# A minibinder against a bacterial DUF3127 protein

The target was a bacterial DUF3127 domain-containing protein, or possibly one domain of it, and the starting design was a 64-residue minibinder. All structures and outcomes described here were computed, and none was measured.

Target sequence: MSLEINGKVVEVMQPVSGNGRNGTWTKQEFVIETQGQYPKKVCFTSWGDRTDVVKNLSPGQDVTVSFDPESREYNGRWYTDLKAWKIEQGGGGRGPMDNPGAAAGEDLPSYELPSGGDAGTDDLPF

Starting design: SPPYMDVTIEVVAPDGEEYTATQRVNRRTTTPEEIIEHMSRALRPFGVDPEEVRRAVLRFLREN

Here is the predicted structure of the unmutated complex.
């Protein structure tokens, strides 16, 4: 089972790219707004080759975003990224199910912290 | 000059590793604070101090 959210693209941010000891990297964020009775904005992060899809998104496009949440601690605070790994144009038929699970309601698994913290190792240079 | 530019910075993480970061921005509409925020978020996974990013971005903008 994967996490998916359907929505309409609101903003595509400029990519940030760079180089470190572990190689080159590229990050690009984008925001969608969910549909339904209580619309919410959701910001996703894409890394590496996935930014090629993100850069071509435009405000107003309907998309289905498949993602993995990951949190990291920095200076006593937890920061959560919603890492997009697939973006499909058009609405997915199963989006409403994933929205309640991914919408960070009271059931968001804040207690299911990733102990390995390795979700970024696939595309990240750290 | 063109309305877009590439902001490029070099920063060092606490472990001594050097990182470069580049972002294309619109000279007319992108504020220094937006550049600093976006680059700081992108460099946070590497442990880079946001104040190092701020200083590097502001230095770049003074020179360009």
């Amino acid at each position: 089972m994967s996490l998916e959210i359907n929505g309409k693209v609101v903003e595509v941010m400029q990519p940030v790219s760079g180089n470190g000891r572990n190689g080159t990297w590229t990050k690009q964020e984008f925001v969608i707004e969910t549909q339904g009775q209580y619309p919410k904005k959701v910001c996703f992060t894409s890394w590496g080759d996935r930014t090629d899809v993100v850069k071509n998104l435009s405000p107003g496009q309907d998309v289905t975003v498949s993602f993995d949440p990951e949190s990291r601690e920095y200076n006593g605070r937890w920061y959560t990224d919603l890492k997009a790994w697939k973006i499909e144009q058009g609405g997915g038929g199963r989006g409403p199910m994933d929205n309640p699970g991914a919408a960070a309601g009271e059931d968001l698994p804040s207690y299911e912290l990733p102990s390995g913290g390795d979700a970024g190792t696939d595309d990240l240079p750290f | 000059s063109p309305p877009y530019m590439d902001v490029t910075i070099e920063v060092v993480a606490p472990d001594g590793e050097e990182y470069t970061a580049t972002q294309r921005v619109n000279r007319r509409t992108t504020t220094p604070e937006e550049i600093i925020e976006h680059m700081s978020r992108a460099l946070r996974p590497f442990g880079v101090d946001p104040e190092e990013v701020r200083r590097a971005v502001l230095r770049f903008l003074r020179e360009n």

The binder's second strand lay along a target strand, with binder Thr20 and Thr22 making backbone hydrogen bonds to target Asn19 and Ser17. Binder Ala21 on that strand and Ala42, Leu43 and Phe46 on the first helix gathered around target Trp25. From the same helix, Arg41 formed a salt bridge with target Glu29, and Arg44 rested on target Tyr74 and Tyr79.

Each variant carried two changes to the binder and was compared with the parent, the best design up to that point.

## 1. Positions 22 and 42

Isoleucine in place of Thr22, with tyrosine in place of Ala42, greatly weakened predicted affinity. No reliable pose emerged. Isoleucine could in principle have kept the backbone bond to target Ser17, whereas Ala42 had sat against target Val16 and Trp25, where a tyrosine ring may not have fitted. The two effects could not be separated, and the starting design remained the parent.

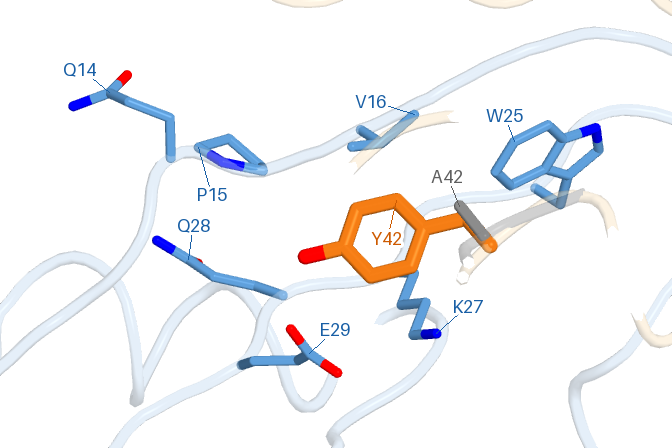
Tyrosine in place of Ala42, laid onto the parent's pose near target Val16, Trp25 and Lys27, with the old side chain gray, the new one orange and target residues blue. Dashes in these pictures mark polar contacts in a single prediction; the text counts only contacts that most of the models share.

## 2. Positions 20 and 46

With serine in place of Thr20 and proline in place of Phe46, the binder was predicted to be far looser than the parent. The model could not place it with confidence. Serine retained a hydroxyl beside target Asn19 but lacked threonine's strand-favoring branch. Proline removed a ring that had touched target Trp25, Pro125 and Phe126, and may also have distorted the helix.

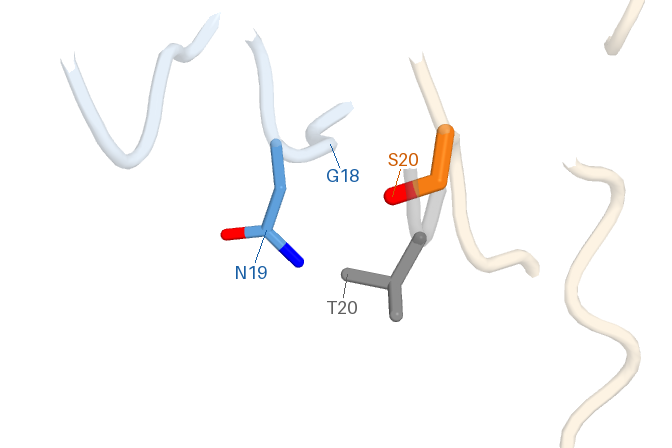
Serine in place of Thr20, beside target Gly18 and Asn19.

## 3. Positions 23 and 24

Leucine in place of Gln23, with histidine in place of Arg24, was likely a major setback. Gln23 had leaned on target Val16, while Arg24 only grazed target Gln14 and Pro15. The variant's position was uncertain, and these modest contacts did not explain so large a loss.

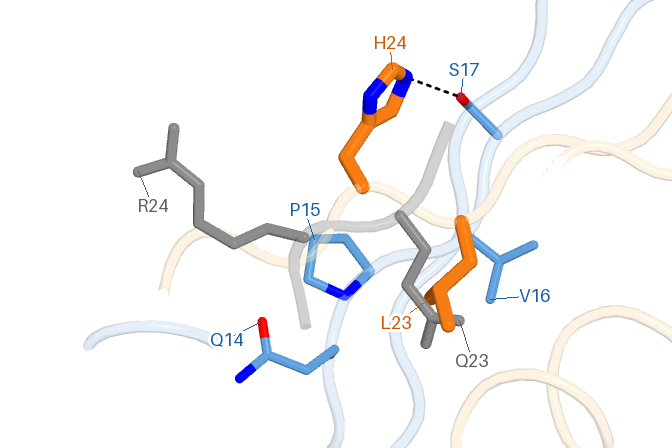
Leucine in place of Gln23 and histidine in place of Arg24, near target Gln14, Pro15 and Val16.

## 4. Positions 17 and 21

Proline in place of Glu17 and histidine in place of Ala21 severely compromised predicted affinity. No convincing complex formed in the model. Glu17 had lain against target Arg21, and proline offered that residue no opposite charge. Histidine may also have crowded target Trp25, which had been touching the alanine's small methyl group.

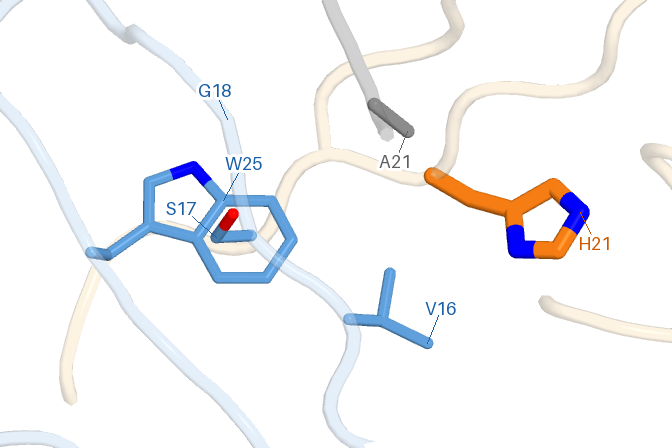
Histidine in place of Ala21, near target Val16, Gly18 and Trp25.

## 5. Positions 23 and 39

The variant with glutamate in place of Gln23 and phenylalanine in place of Met39 was computed to be much the weaker binder. Its placement was unresolved. Glutamate would have set a charge against nonpolar target Val16. Met39 had made no consistent target contact, so a rigid ring there may instead have disturbed the binder's own packing.

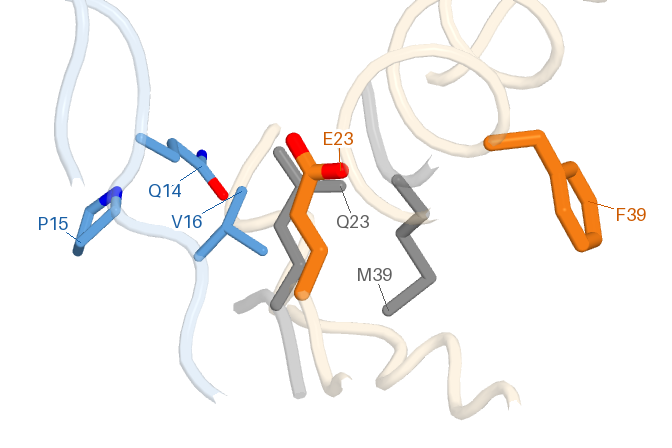
Glutamate in place of Gln23 and phenylalanine in place of Met39, with target Gln14, Pro15 and Val16.

## 6. Positions 23 and 56

The binder bearing methionine in place of Gln23 and arginine in place of Ala56 outperformed the parent in the prediction. Methionine kept the contact with target Val16 and also reached target Gln14. Unbranched and uncharged, it may have suited this surface better than leucine or glutamate had.

Position 56, in the second helix, made no lasting target contact before or after, although an indirect contribution remained possible. Elsewhere, binder Thr20 gained a hydrogen bond to target Asn19, and binder His38 settled against target Met13. Both changes were carried forward.

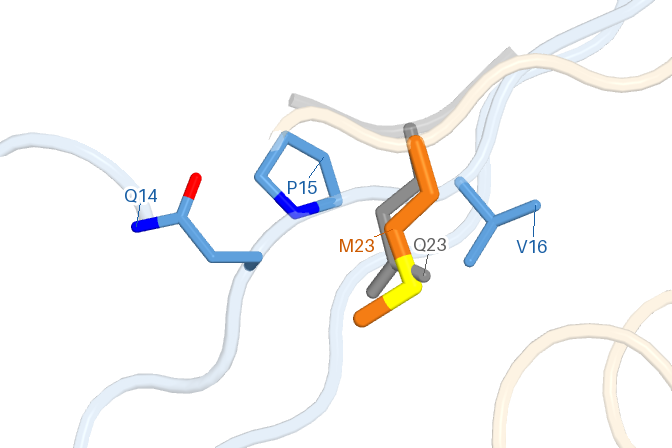
Methionine in place of Gln23, beside target Gln14, Pro15 and Val16.

## 7. Positions 11 and 40

Alanine in place of Val11, with threonine in place of Ser40, left predicted affinity about as it was. Neither position, in the first strand and first helix respectively, engaged the target steadily in either design, which probably accounted for the tolerance. The parent was retained.

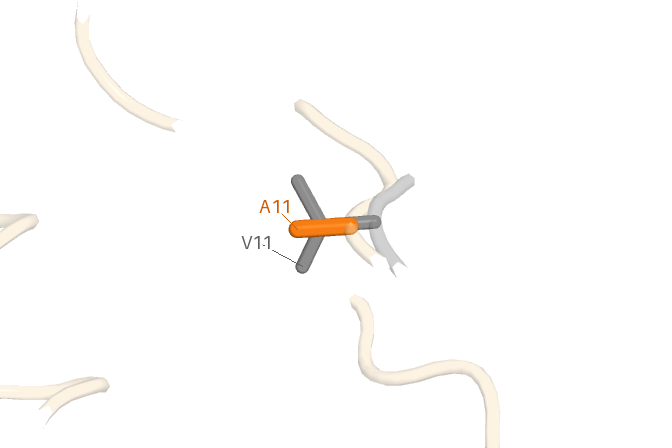
Alanine in place of Val11, with no target residue close enough to be drawn.

## 8. Positions 21 and 49

With glutamate in place of Ala21 and glycine in place of Asp49, binding was expected to be far looser. No dependable pose was found. Like histidine before it, glutamate put a larger, polar group where a methyl had met target Trp25. Asp49 had only brushed target Tyr74, though glycine could have loosened the binder's loop there.

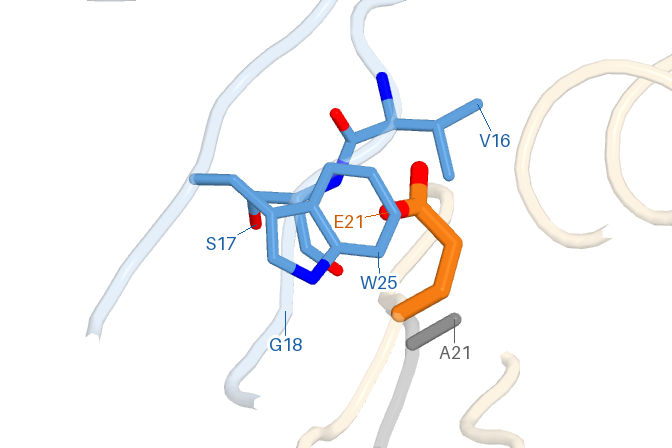
Glutamate in place of Ala21, laid onto the parent's pose near target Val16, Gly18 and Trp25.

## 9. Positions 20 and 43

Leucine in place of Thr20, with methionine in place of Leu43, was likely a large step backward. The model did not settle on a binding mode. Thr20 had bonded to target Asn19 through both backbone and side chain. Leucine had no hydroxyl and, like serine, lacked the branch next to the backbone that favors a strand. Methionine may also have fitted target Trp25 less snugly than Leu43 had.

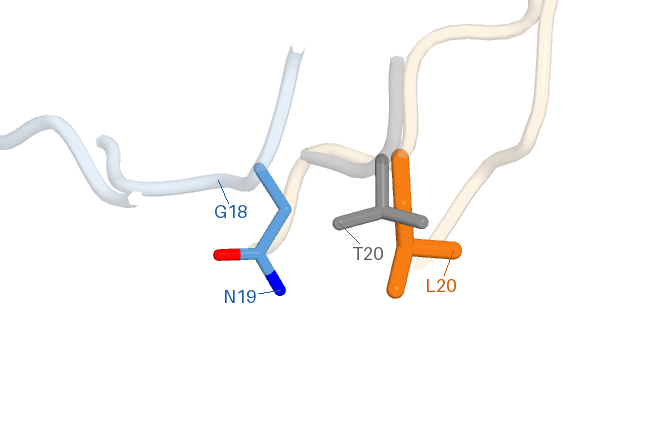
Leucine in place of Thr20, beside target Gly18 and Asn19.

## 10. Positions 43 and 46

Lysine in place of Leu43 and methionine in place of Phe46 sharply reduced computed affinity. The variant could not be positioned reliably. Both original side chains had pressed against target Trp25, so exchanging them for a charged chain and a flexible one plausibly broke up the hydrophobic cluster around that ring.

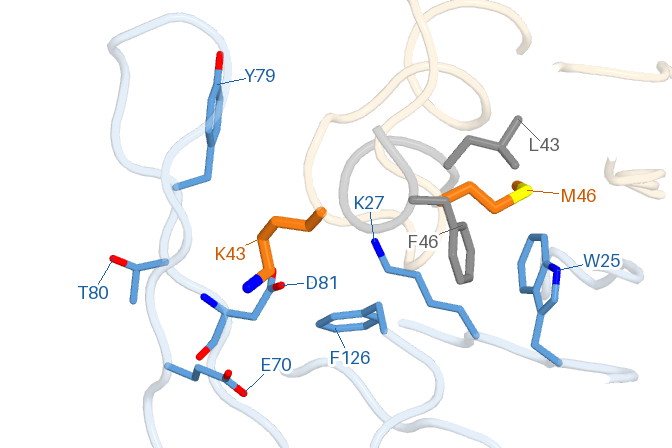
Lysine in place of Leu43 and methionine in place of Phe46, laid onto the parent's pose near target Trp25, Lys27 and Phe126.

## 11. Positions 35 and 38

The variant with valine in place of Ile35 and leucine in place of His38 was predicted to be the stronger binder. Leucine took over histidine's contact with target Met13, probably giving that nonpolar side chain a better-matched partner. Position 35 had no regular target contact in either form. A close approach between two positive charges, binder Arg41 and target Lys27, also disappeared. The pair was carried forward.

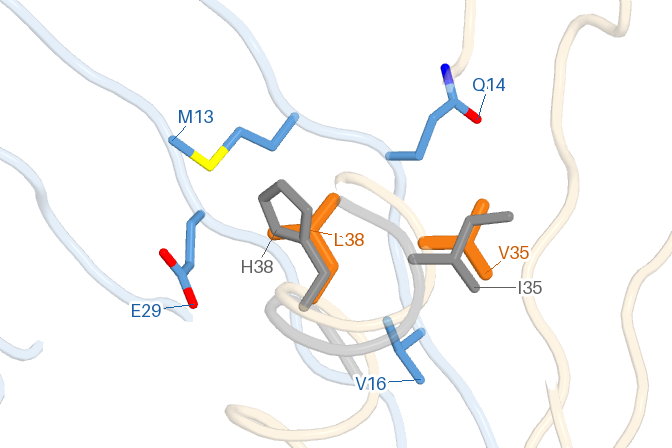
Leucine in place of His38 and valine in place of Ile35, with target Met13, Gln14 and Val16.

## 12. Positions 48 and 50

The binder bearing alanine in place of Val48 and aspartate in place of Pro50 underperformed the parent in the model. Position 48 kept its backbone hydrogen bond to target Tyr74, and position 50 still only skimmed that residue. Local contacts thus explained little, although binder Glu17 lost its packing against target Arg21. The parent stood.

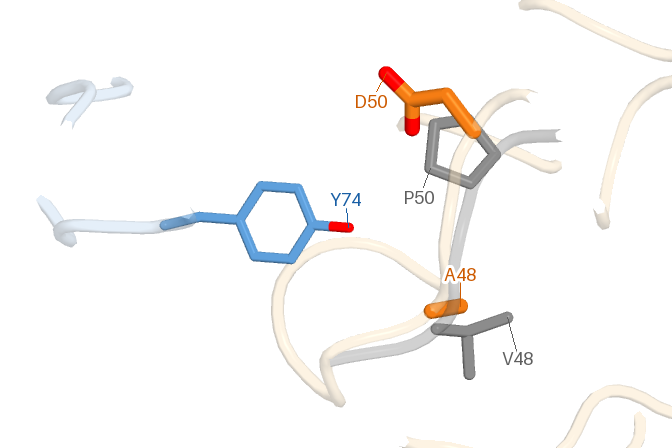
Alanine in place of Val48 and aspartate in place of Pro50, near target Tyr74.

## 13. Positions 14 and 37

Lysine in place of Pro14, with aspartate in place of Glu37, improved predicted affinity. The loop proline had made no sustained target contact, whereas lysine lay against target Tyr74 and hydrogen-bonded to target Asn75. Its long hydrocarbon stem and polar tip seemed well suited to that pair. Position 37 stayed out of the interface, making lysine the likelier, though unproven, contributor. Both changes entered the parent.

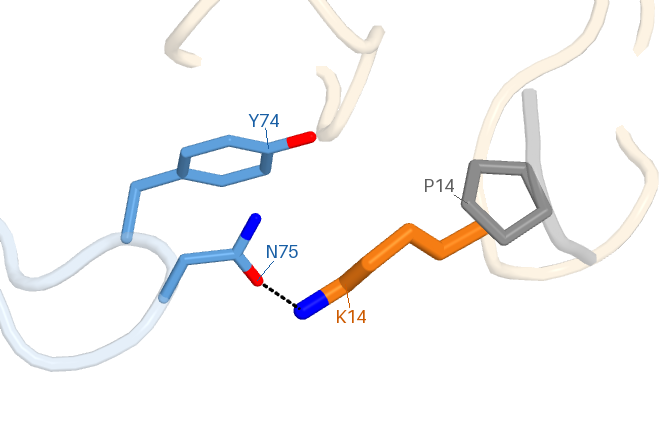
Lysine in place of Pro14, beside target Tyr74 and Asn75.

## 14. Positions 19 and 43

With threonine in place of Tyr19 and alanine in place of Leu43, the binder was modelled as far looser than the parent. Tyrosine had covered target Gly20, and threonine traded that contact for a hydrogen bond to the backbone of target Asn19. Alanine no longer reached target Trp25. The new bond apparently could not offset the lost packing on the two sides, and the variant was discarded.

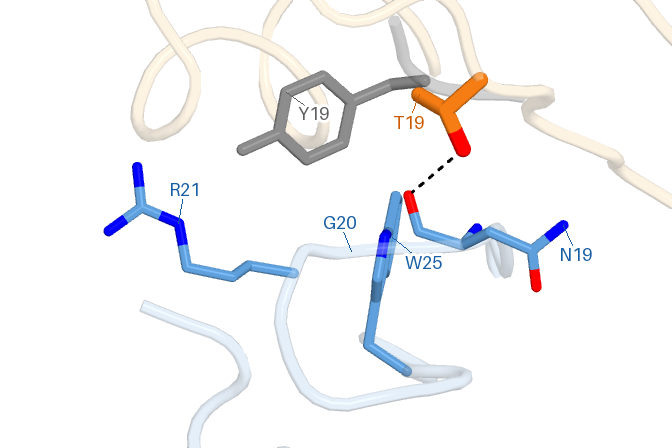
Threonine in place of Tyr19, near target Asn19, Gly20 and Arg21.

## 15. Positions 17 and 49

Lysine in place of Glu17, with phenylalanine in place of Asp49, was likely a setback. Glutamate had rested against target Arg21 and hydrogen-bonded to its backbone. Lysine lost both interactions and brought a positive charge near the arginine. Phenylalanine kept the loop's backbone bond to target Tyr74 and added packing there, so the charge reversal seemed the more probable cause. Neither change was kept.

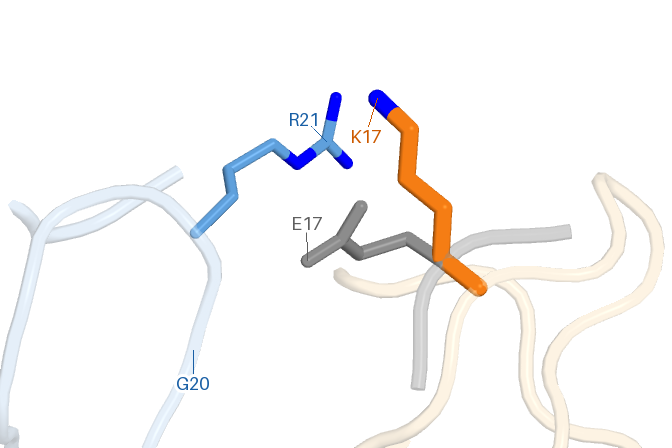
Lysine in place of Glu17, beside target Gly20 and Arg21.

## 16. Positions 34 and 52

Threonine in place of Glu34 and glutamine in place of Glu52 boosted predicted affinity. Neither glutamate had held a steady target contact. Thr34 now lightly touched target Gln14, while Gln52 remained uninvolved. Binder Thr30 gained a hydrogen bond to target Gln14, and binder Thr20 lost its side-chain bonds to target Asn19 but kept the backbone pairing.

Removing two negative charges may have helped against a target that is acidic overall, although the contacts gave no clear explanation. Both changes were adopted.

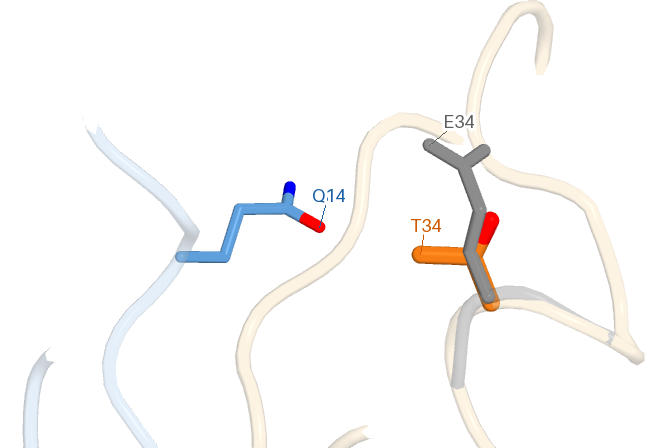
Threonine in place of Glu34, near target Gln14.

## The final design

Variant 16 was the best overall, with a confidently modelled interface and far better predicted binding than the starting design. It differed from the start by Lys14, Met23, Thr34, Val35, Asp37, Leu38, Gln52 and Arg56.

Final design: SPPYMDVTIEVVAKDGEEYTATMRVNRRTTTPETVIDLMSRALRPFGVDPEQVRRRVLRFLREN

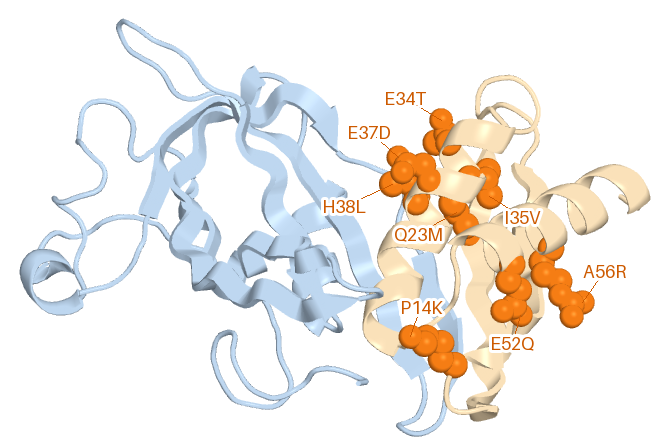
The whole final complex, with the target pale blue, the binder pale orange and the side chains that differ from the start as orange spheres.

## What this target wants from a binder

Because the changes came in pairs, the preferences at single positions remained inferences. The predictions favored a binder strand paired with target Ser17 and Asn19, with threonines at binder positions 20 and 22 and Tyr19 over target Gly20. Around target Trp25, they favored small alanines at binder positions 21 and 42 alongside the larger, hydrophobic Leu43 and Phe46. Every variant that altered one of these residues fared far worse in the model.

At the edges, the predictions favored a flexible, nonpolar side chain at binder position 23 against target Gln14 and Val16, leucine at 38 against target Met13, and lysine at 14 along target Tyr74. Charges were complementary in the final model, with binder Asp15 and Glu17 by target Arg21 and binder Arg41 by target Glu29. Binder Arg44 and residues 48 to 50 completed the hold on target Tyr74.

The predictions argued against bulk or charge at the two alanines, against shrinking or charging the hydrophobic residues around target Trp25, against new prolines in the contacting strand or helix, and against a positive charge facing target Arg21.